# Nanobody recognition of YifE

The target was protein YifE from Vibrionaceae, in a sequence that may represent a single domain. Its binding site combined helices and loops, with nonpolar side chains lying among charged ones.

Target sequence: MFSGQKFFDDKHFPKGFARSGYFTIKEAQLLESCGRTMKALFDGTMVPQDEEQQKFVDEVKGRRAAESSYALCWLKYLKEINHKHVVYNLCSTSRSSASEDYSDLEADE

Starting binder, a 115-residue nanobody (VHH): QLQLVESGGGLVQAGGSMRLSCAASRNIFFSQMGWHRQAPGKQRELVAKIVLQFIEYADSVKGRFTISRDNTKNTVYLQMNSLKVEDTAVYYCAAIPLRTGREYWGQGTQVTVSS

Here is the predicted structure of the unmutated complex.
């Protein structure tokens, strides 16, 4: 999953992922190191090269339950960029601390 | 827990159009949503599915059917154009949350295409 080049999204996260308040340090590192590969696999511009990449594709396409750190992190990233959210209205400091809680990705409970 | 209610089925003449709706009881943004159909004496088959930016159609309906969704209404649609008698079936809405992979099904709605 490592891309060799860092992934950035200056449009949605001008200060980077780690300083956004939405991603843990581990999530931010995963996005930076693997985000180009995850995006290419997600967009279909890259064909999966190994079992790990094929699993990621299957997870984001709904062919298997999303359980890998890559799939969960990528889905969280998609949530934040599609969420017309309060990042531009930073009235609460309680949102400056991120967690690896993926329950809001519609757990079936 | 996730409830799906189909609507919009009925009787239509061949060549006609019909729109099916599937209302979900919860947010469907991170769910694979699909339409399946079962004609008498046949196995249930996938018609169309949508998950995030990915859309897939059965070959038999490509160019005639369009799946879409409105996440603000938690609703998925199937626009059916140029209907044929062979499209006659019970149409089922399905939802599969990406995180759990559990399948939820609606009750089905009958679509009957007369010649």

All structures and binding effects described here came from computation rather than measurement. Residues are numbered sequentially along each chain, not by an antibody scheme. Each candidate carried mutations in the parent sequence, the best binder up to that point.

## 1. L98→H and Y104→A

In the binder's CDR3 loop, L98 touched target L75 and shared a backbone hydrogen bond with target A66, while Y104 hydrogen-bonded to target D108. With both mutations installed, the candidate was predicted to be a far inferior binder. No reliable complex emerged, and neither mutation could be blamed individually.

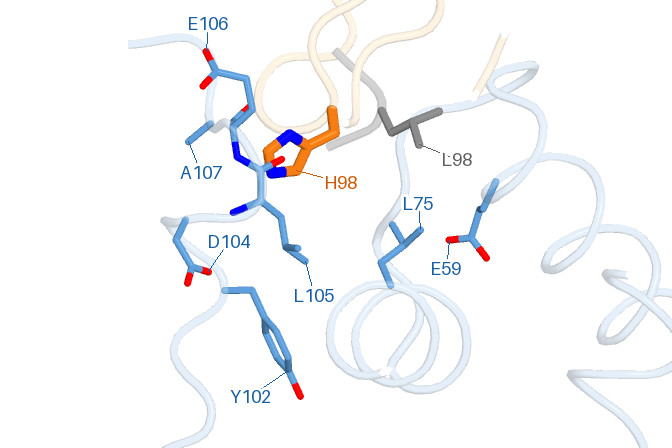
L98→H overlaid on the parent pose near target E59, L75 and L105, with the old side chain gray, the new one orange and target residues blue. In every panel, a dashed line is a polar contact in that particular model; the discussion ignores those that don't recur across predictions.

## 2. L52→V and L98→V

L52, in CDR2, rested against target F42, and L98 met target A66 and L75. Shortening both left the predicted hold far looser, with no credible binding geometry. Valine may have lacked the necessary reach at either position or both.

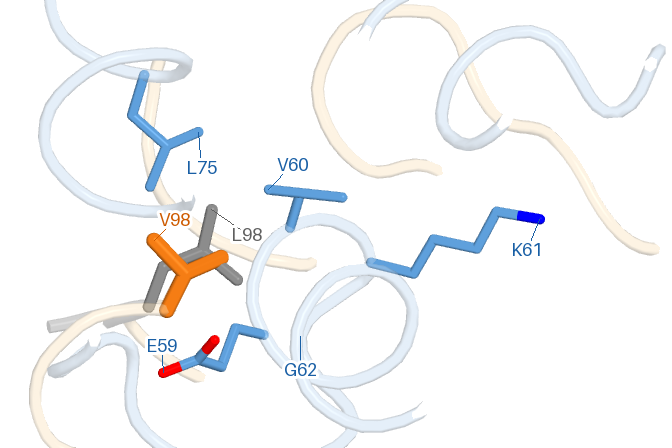
L98→V near target E59, V60 and L75.

## 3. V51→D

V51 of CDR2 lay against target K61. With aspartate in place, computed binding fell steeply, and the binder found no dependable placement. Despite the nearby lysine, partly burying a carboxylate probably cost more than charge pairing could repay.

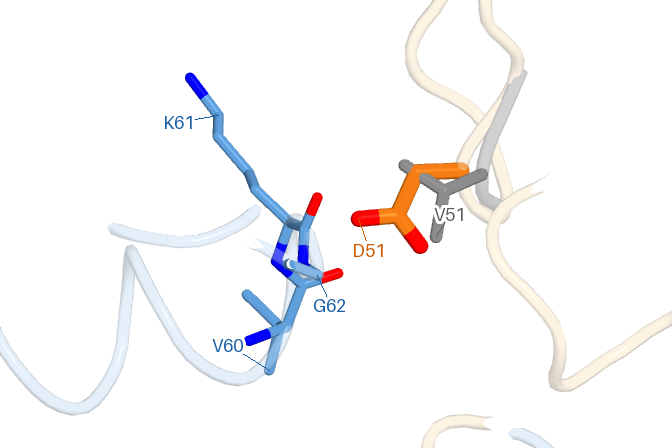
V51→D overlaid on the parent pose beside target V60, K61 and G62.

## 4. Y104→N

The CDR3 tyrosine hydrogen-bonded to target D108. With asparagine installed, the candidate was predicted to be a superior binder and became the parent sequence. N104 only grazed D108, so the contacts did not explain the gain.

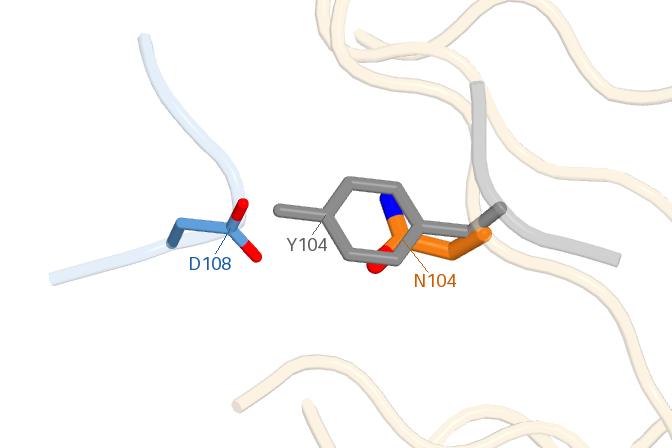
Y104→N beside target D108.

## 5. Q53→R

Q53 of CDR2 touched target F42 and hydrogen-bonded to its backbone. Arginine left the modelled hold about as it was, and the parent sequence stayed. In a shifted pose, R53 met target F42 and D43 without that bond, while binder R99 gained one to the backbone of target L105, perhaps compensating.

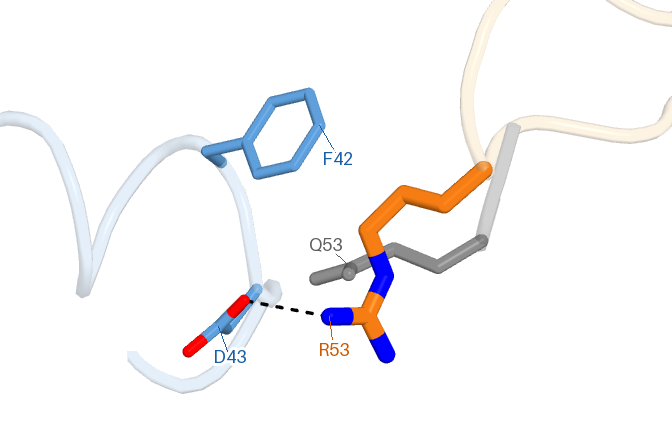
Q53→R beside target F42 and D43.

## 6. F54→T

F54 of CDR2 nestled among target F42, V60 and K61. With threonine in place, predicted binding fell sharply. No convincing complex remained, suggesting that a small polar residue could not cover this largely nonpolar patch.

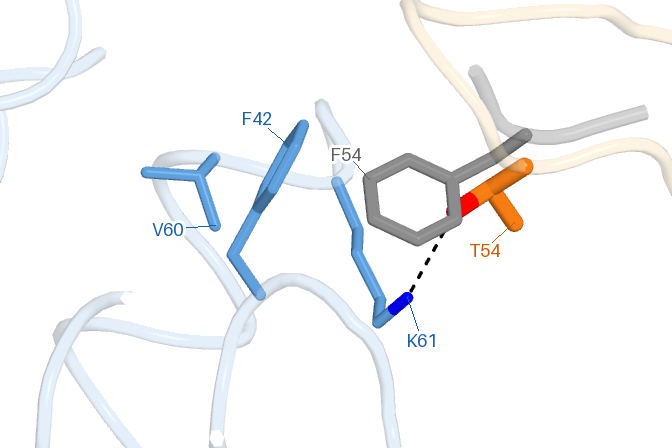
F54→T near target F42, V60 and K61.

## 7. R26→M

R26 of CDR1 touched target A107 and hydrogen-bonded to the target backbone at A107 and E109. Methionine left the computed hold looser. It made no lasting target contact, although binder F30 now reached target L78. Losing arginine's hydrogen-bond donors was the likely cost.

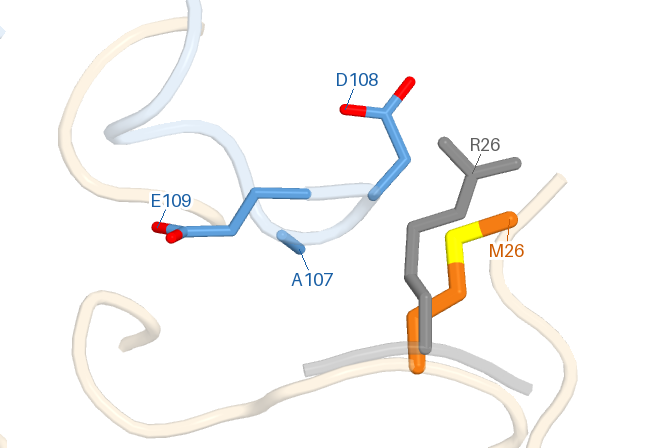
R26→M near target A107, D108 and E109.

## 8. F30→L and Q53→R

F30 of CDR1 contacted target L75, K79 and L105, while Q53 engaged target F42. With both mutations installed, the candidate was predicted to be superior and became the parent sequence.

L30 kept the L75 and K79 contacts, and neighboring binder F29 gained target L78 and K79. R53 touched target F42 and D43, hydrogen-bonding to the latter's backbone. Because Q53→R alone had changed little, leucine was the likelier contributor, perhaps by giving F29 room to settle.

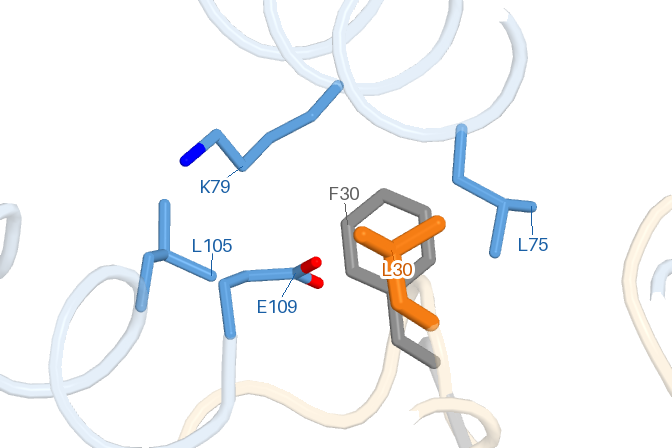
F30→L near target L75, K79 and L105.

## 9. R53→Q

Binder R53 touched target F42 and D43 and bonded to the D43 backbone. With glutamine restored, predicted binding stayed about level, and the parent sequence kept arginine. Q53 bonded to the F42 backbone instead, apparently an even exchange. This supported F30→L as the source of the preceding gain.

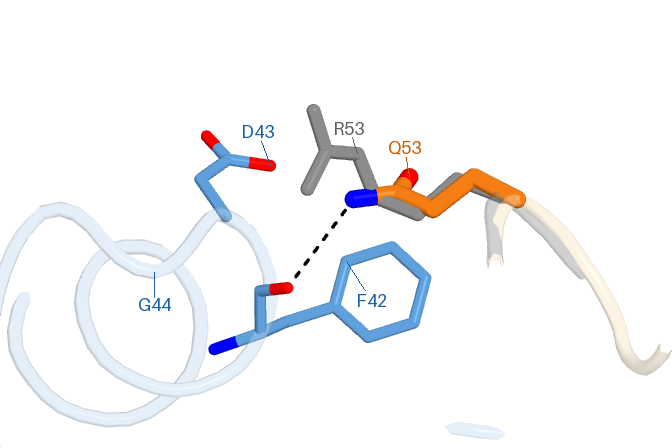
R53→Q beside target F42, D43 and G44.

## 10. R99→L and G101→W

In CDR3, R99 formed a salt bridge with target E109, and G101 brushed target A65. With both mutations installed, the candidate was predicted to be roughly equivalent and was not retained.

The pose shifted: L99 only skimmed target A66, L72 and L75, W101 lay along target G62 through A65, and binder R53 formed a salt bridge with target D43. These gains may have offset the lost E109 pairing.

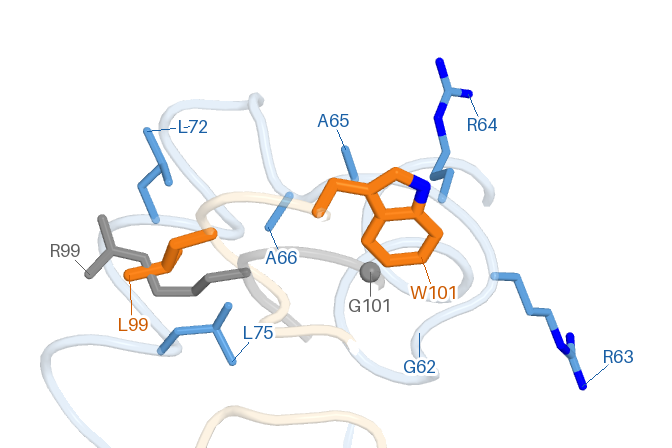
R99→L and G101→W near target G62 through A66, L72 and L75.

## 11. N27→A and L30→Y

In CDR1, N27 touched target L105, and L30 met target L75 and K79. The two mutations left the expected hold far looser, without a trustworthy pose. Tyrosine may have crowded the helix, but its effect could not be separated from that of trimming N27.

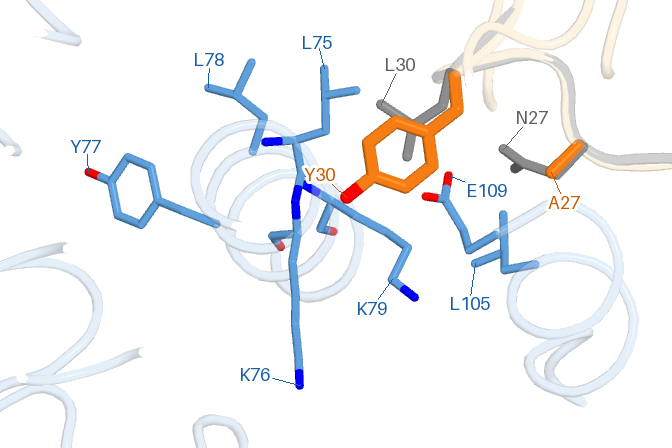
N27→A and L30→Y overlaid on the parent pose near target L75, K79 and L105.

## 12. L98→T and R99→K

Binder L98 engaged target A66 and L75, while R99 paired with target E109. With both replacements in place, computed binding fell greatly, and no clear arrangement emerged. Lysine preserved the charge, so lost nonpolar surface at 98 or altered salt-bridge geometry at 99 seemed plausible causes.

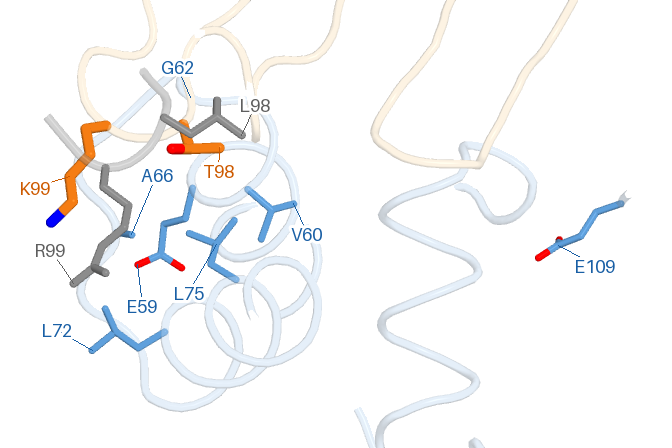
L98→T and R99→K near target A66, L75 and E109.

## 13. F29→S and G101→W

F29 of CDR1 covered target L78, K79 and N82, whereas G101 scarcely reached target A65. With both mutations installed, the candidate was predicted to be inferior.

S29 had no persistent contact, and W101 lay along target G62 through A65. As the pose moved, binder L52 gained target V60 and L75, and R53 formed a salt bridge with target D43. Tryptophan had been tolerated in candidate 10, making the lost F29 ring the likelier cause, though it was not tested alone.

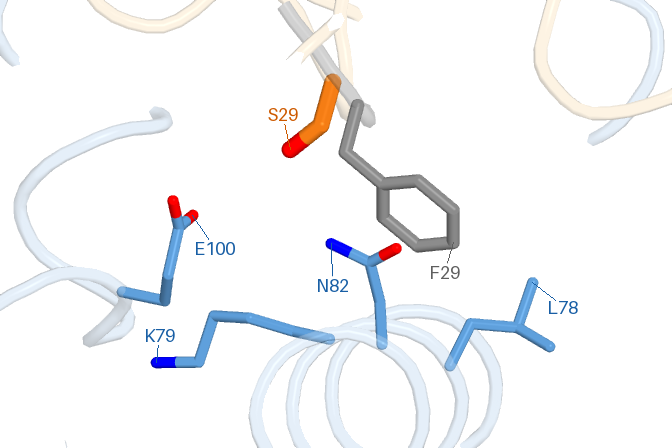
F29→S near target L78, K79 and N82.

## 14. V51→T and R53→Q

In CDR2, V51 met target K61, and R53 met target F42 and D43. The pair left the predicted hold essentially unchanged, and the parent sequence stayed. T51 kept the K61 contact, and Q53 bonded to the F42 backbone. Unlike aspartate, threonine is uncharged and shaped like valine, which probably explained its acceptance.

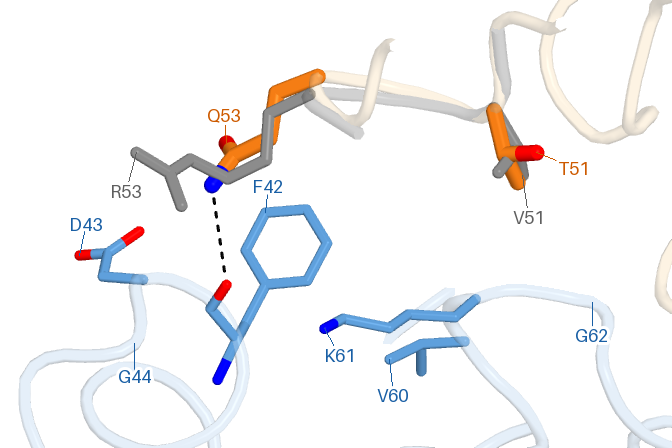
V51→T and R53→Q near target F42, D43 and K61.

## 15. F29→I and L98→K

Binder F29 contacted target L78, K79 and N82, and L98 engaged target A66 and L75. With both mutations in place, modelled binding dropped steeply, leaving no reliable complex. A charge beside L75, loss of the aromatic ring, or both could have been responsible.

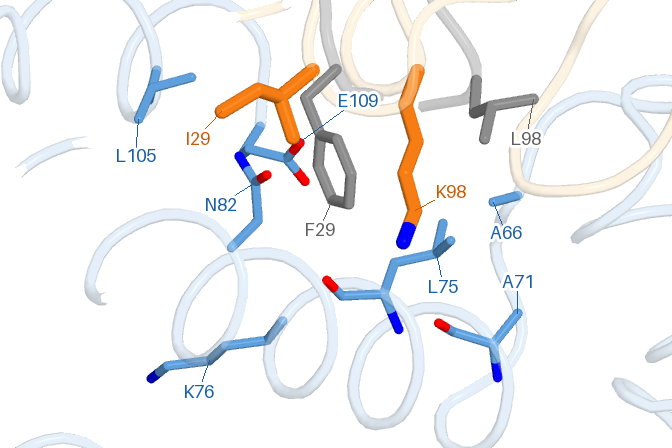
F29→I and L98→K overlaid on the parent pose near target A66, L75 and N82.

## 16. R53→P

Binder R53 lay against target F42 and D43, bonding to the D43 backbone. With proline installed, the candidate was predicted to be far inferior. In the altered pose, P53 met target L72 and L75, while binder F29, L30 and L52 lost target K79, L75 and L78, respectively. Proline's constrained backbone probably distorted CDR2.

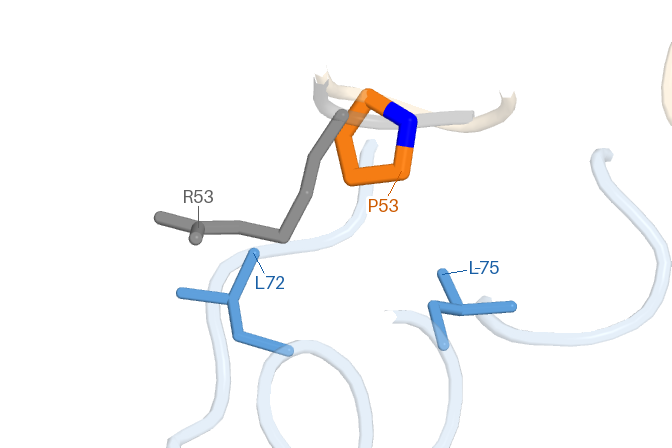
R53→P near target L72 and L75, with the parent binder overlaid on the new pose.

## 17. R26→L and L52→Q

In this parent sequence, R26 only brushed target D108, while L52 spanned target F42 and L78. The mutations left the computed hold far looser.

The binder shifted, and its L26 and L2 met target S103, while N27 touched target Y102 and shared a backbone hydrogen bond with target D101. However, Q52 kept only F42, and binder F54 lost target V60. Poorer CDR2 packing may have outweighed the gains, although neither mutation was isolated.

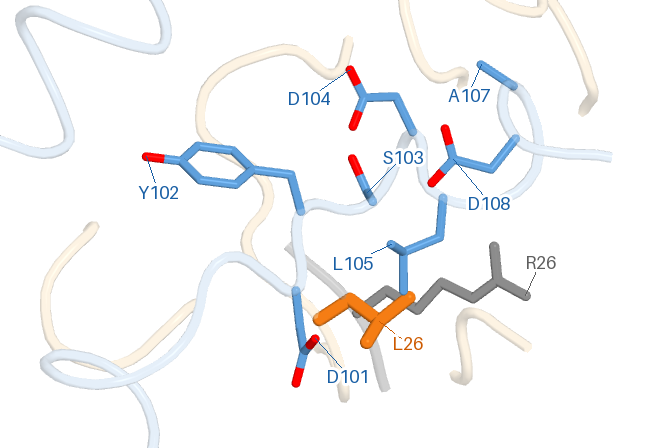
R26→L near target D101, Y102, S103 and D108.

## 18. F54→I

Binder F54 contacted target F42, V60 and K61. With isoleucine in place, predicted binding fell sharply, and no credible pose remained. Together with F54→T, this suggested that the patch needed the ring's size or flatness as well as its nonpolar character.

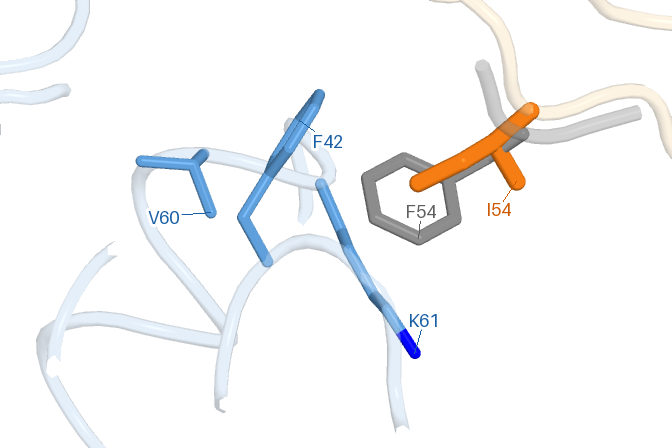
F54→I near target F42, V60 and K61.

## What the predictions favored

Candidate 8, carrying F30→L, Q53→R and Y104→N, was best overall. It was predicted to bind far better than the starting design, with moderate confidence in its interface.

Final sequence: QLQLVESGGGLVQAGGSMRLSCAASRNIFLSQMGWHRQAPGKQRELVAKIVLRFIEYADSVKGRFTISRDNTKNTVYLQMNSLKVEDTAVYYCAAIPLRTGRENWGQGTQVTVSS

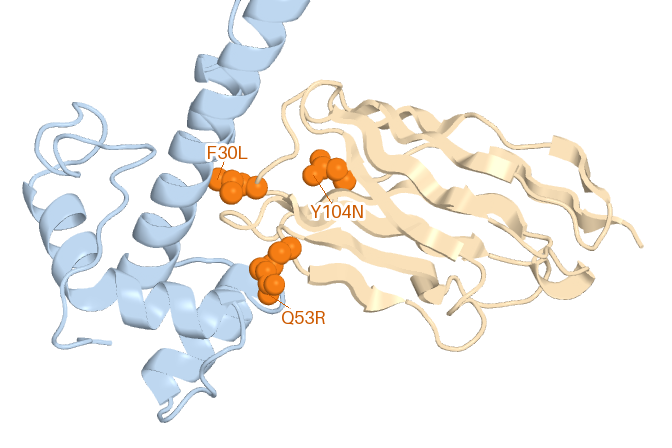
The final complex, with the target pale blue, the binder pale orange and side chains differing from the start as orange spheres.

The predictions favored a largely nonpolar binding face. In CDR2, this meant aromatic F54 against target F42, V60 and K61, leucine at 52, and small, uncharged valine or threonine at 51. Position 53 accepted arginine or glutamine, both able to hydrogen-bond to the target backbone.

In CDR1, F29 beside the smaller L30 suited the target helix spanning L75 to N82, and arginine was preferred to methionine at 26. In CDR3, asparagine was preferred to tyrosine at 104, while the R99 salt bridge appeared replaceable when other contacts formed. Every candidate that replaced L98 fared far worse, though each carried a second mutation.

The predictions argued against aspartate at 51, proline at 53 and loss of the ring at 54 and, less conclusively, against replacing F29, L52 or L98.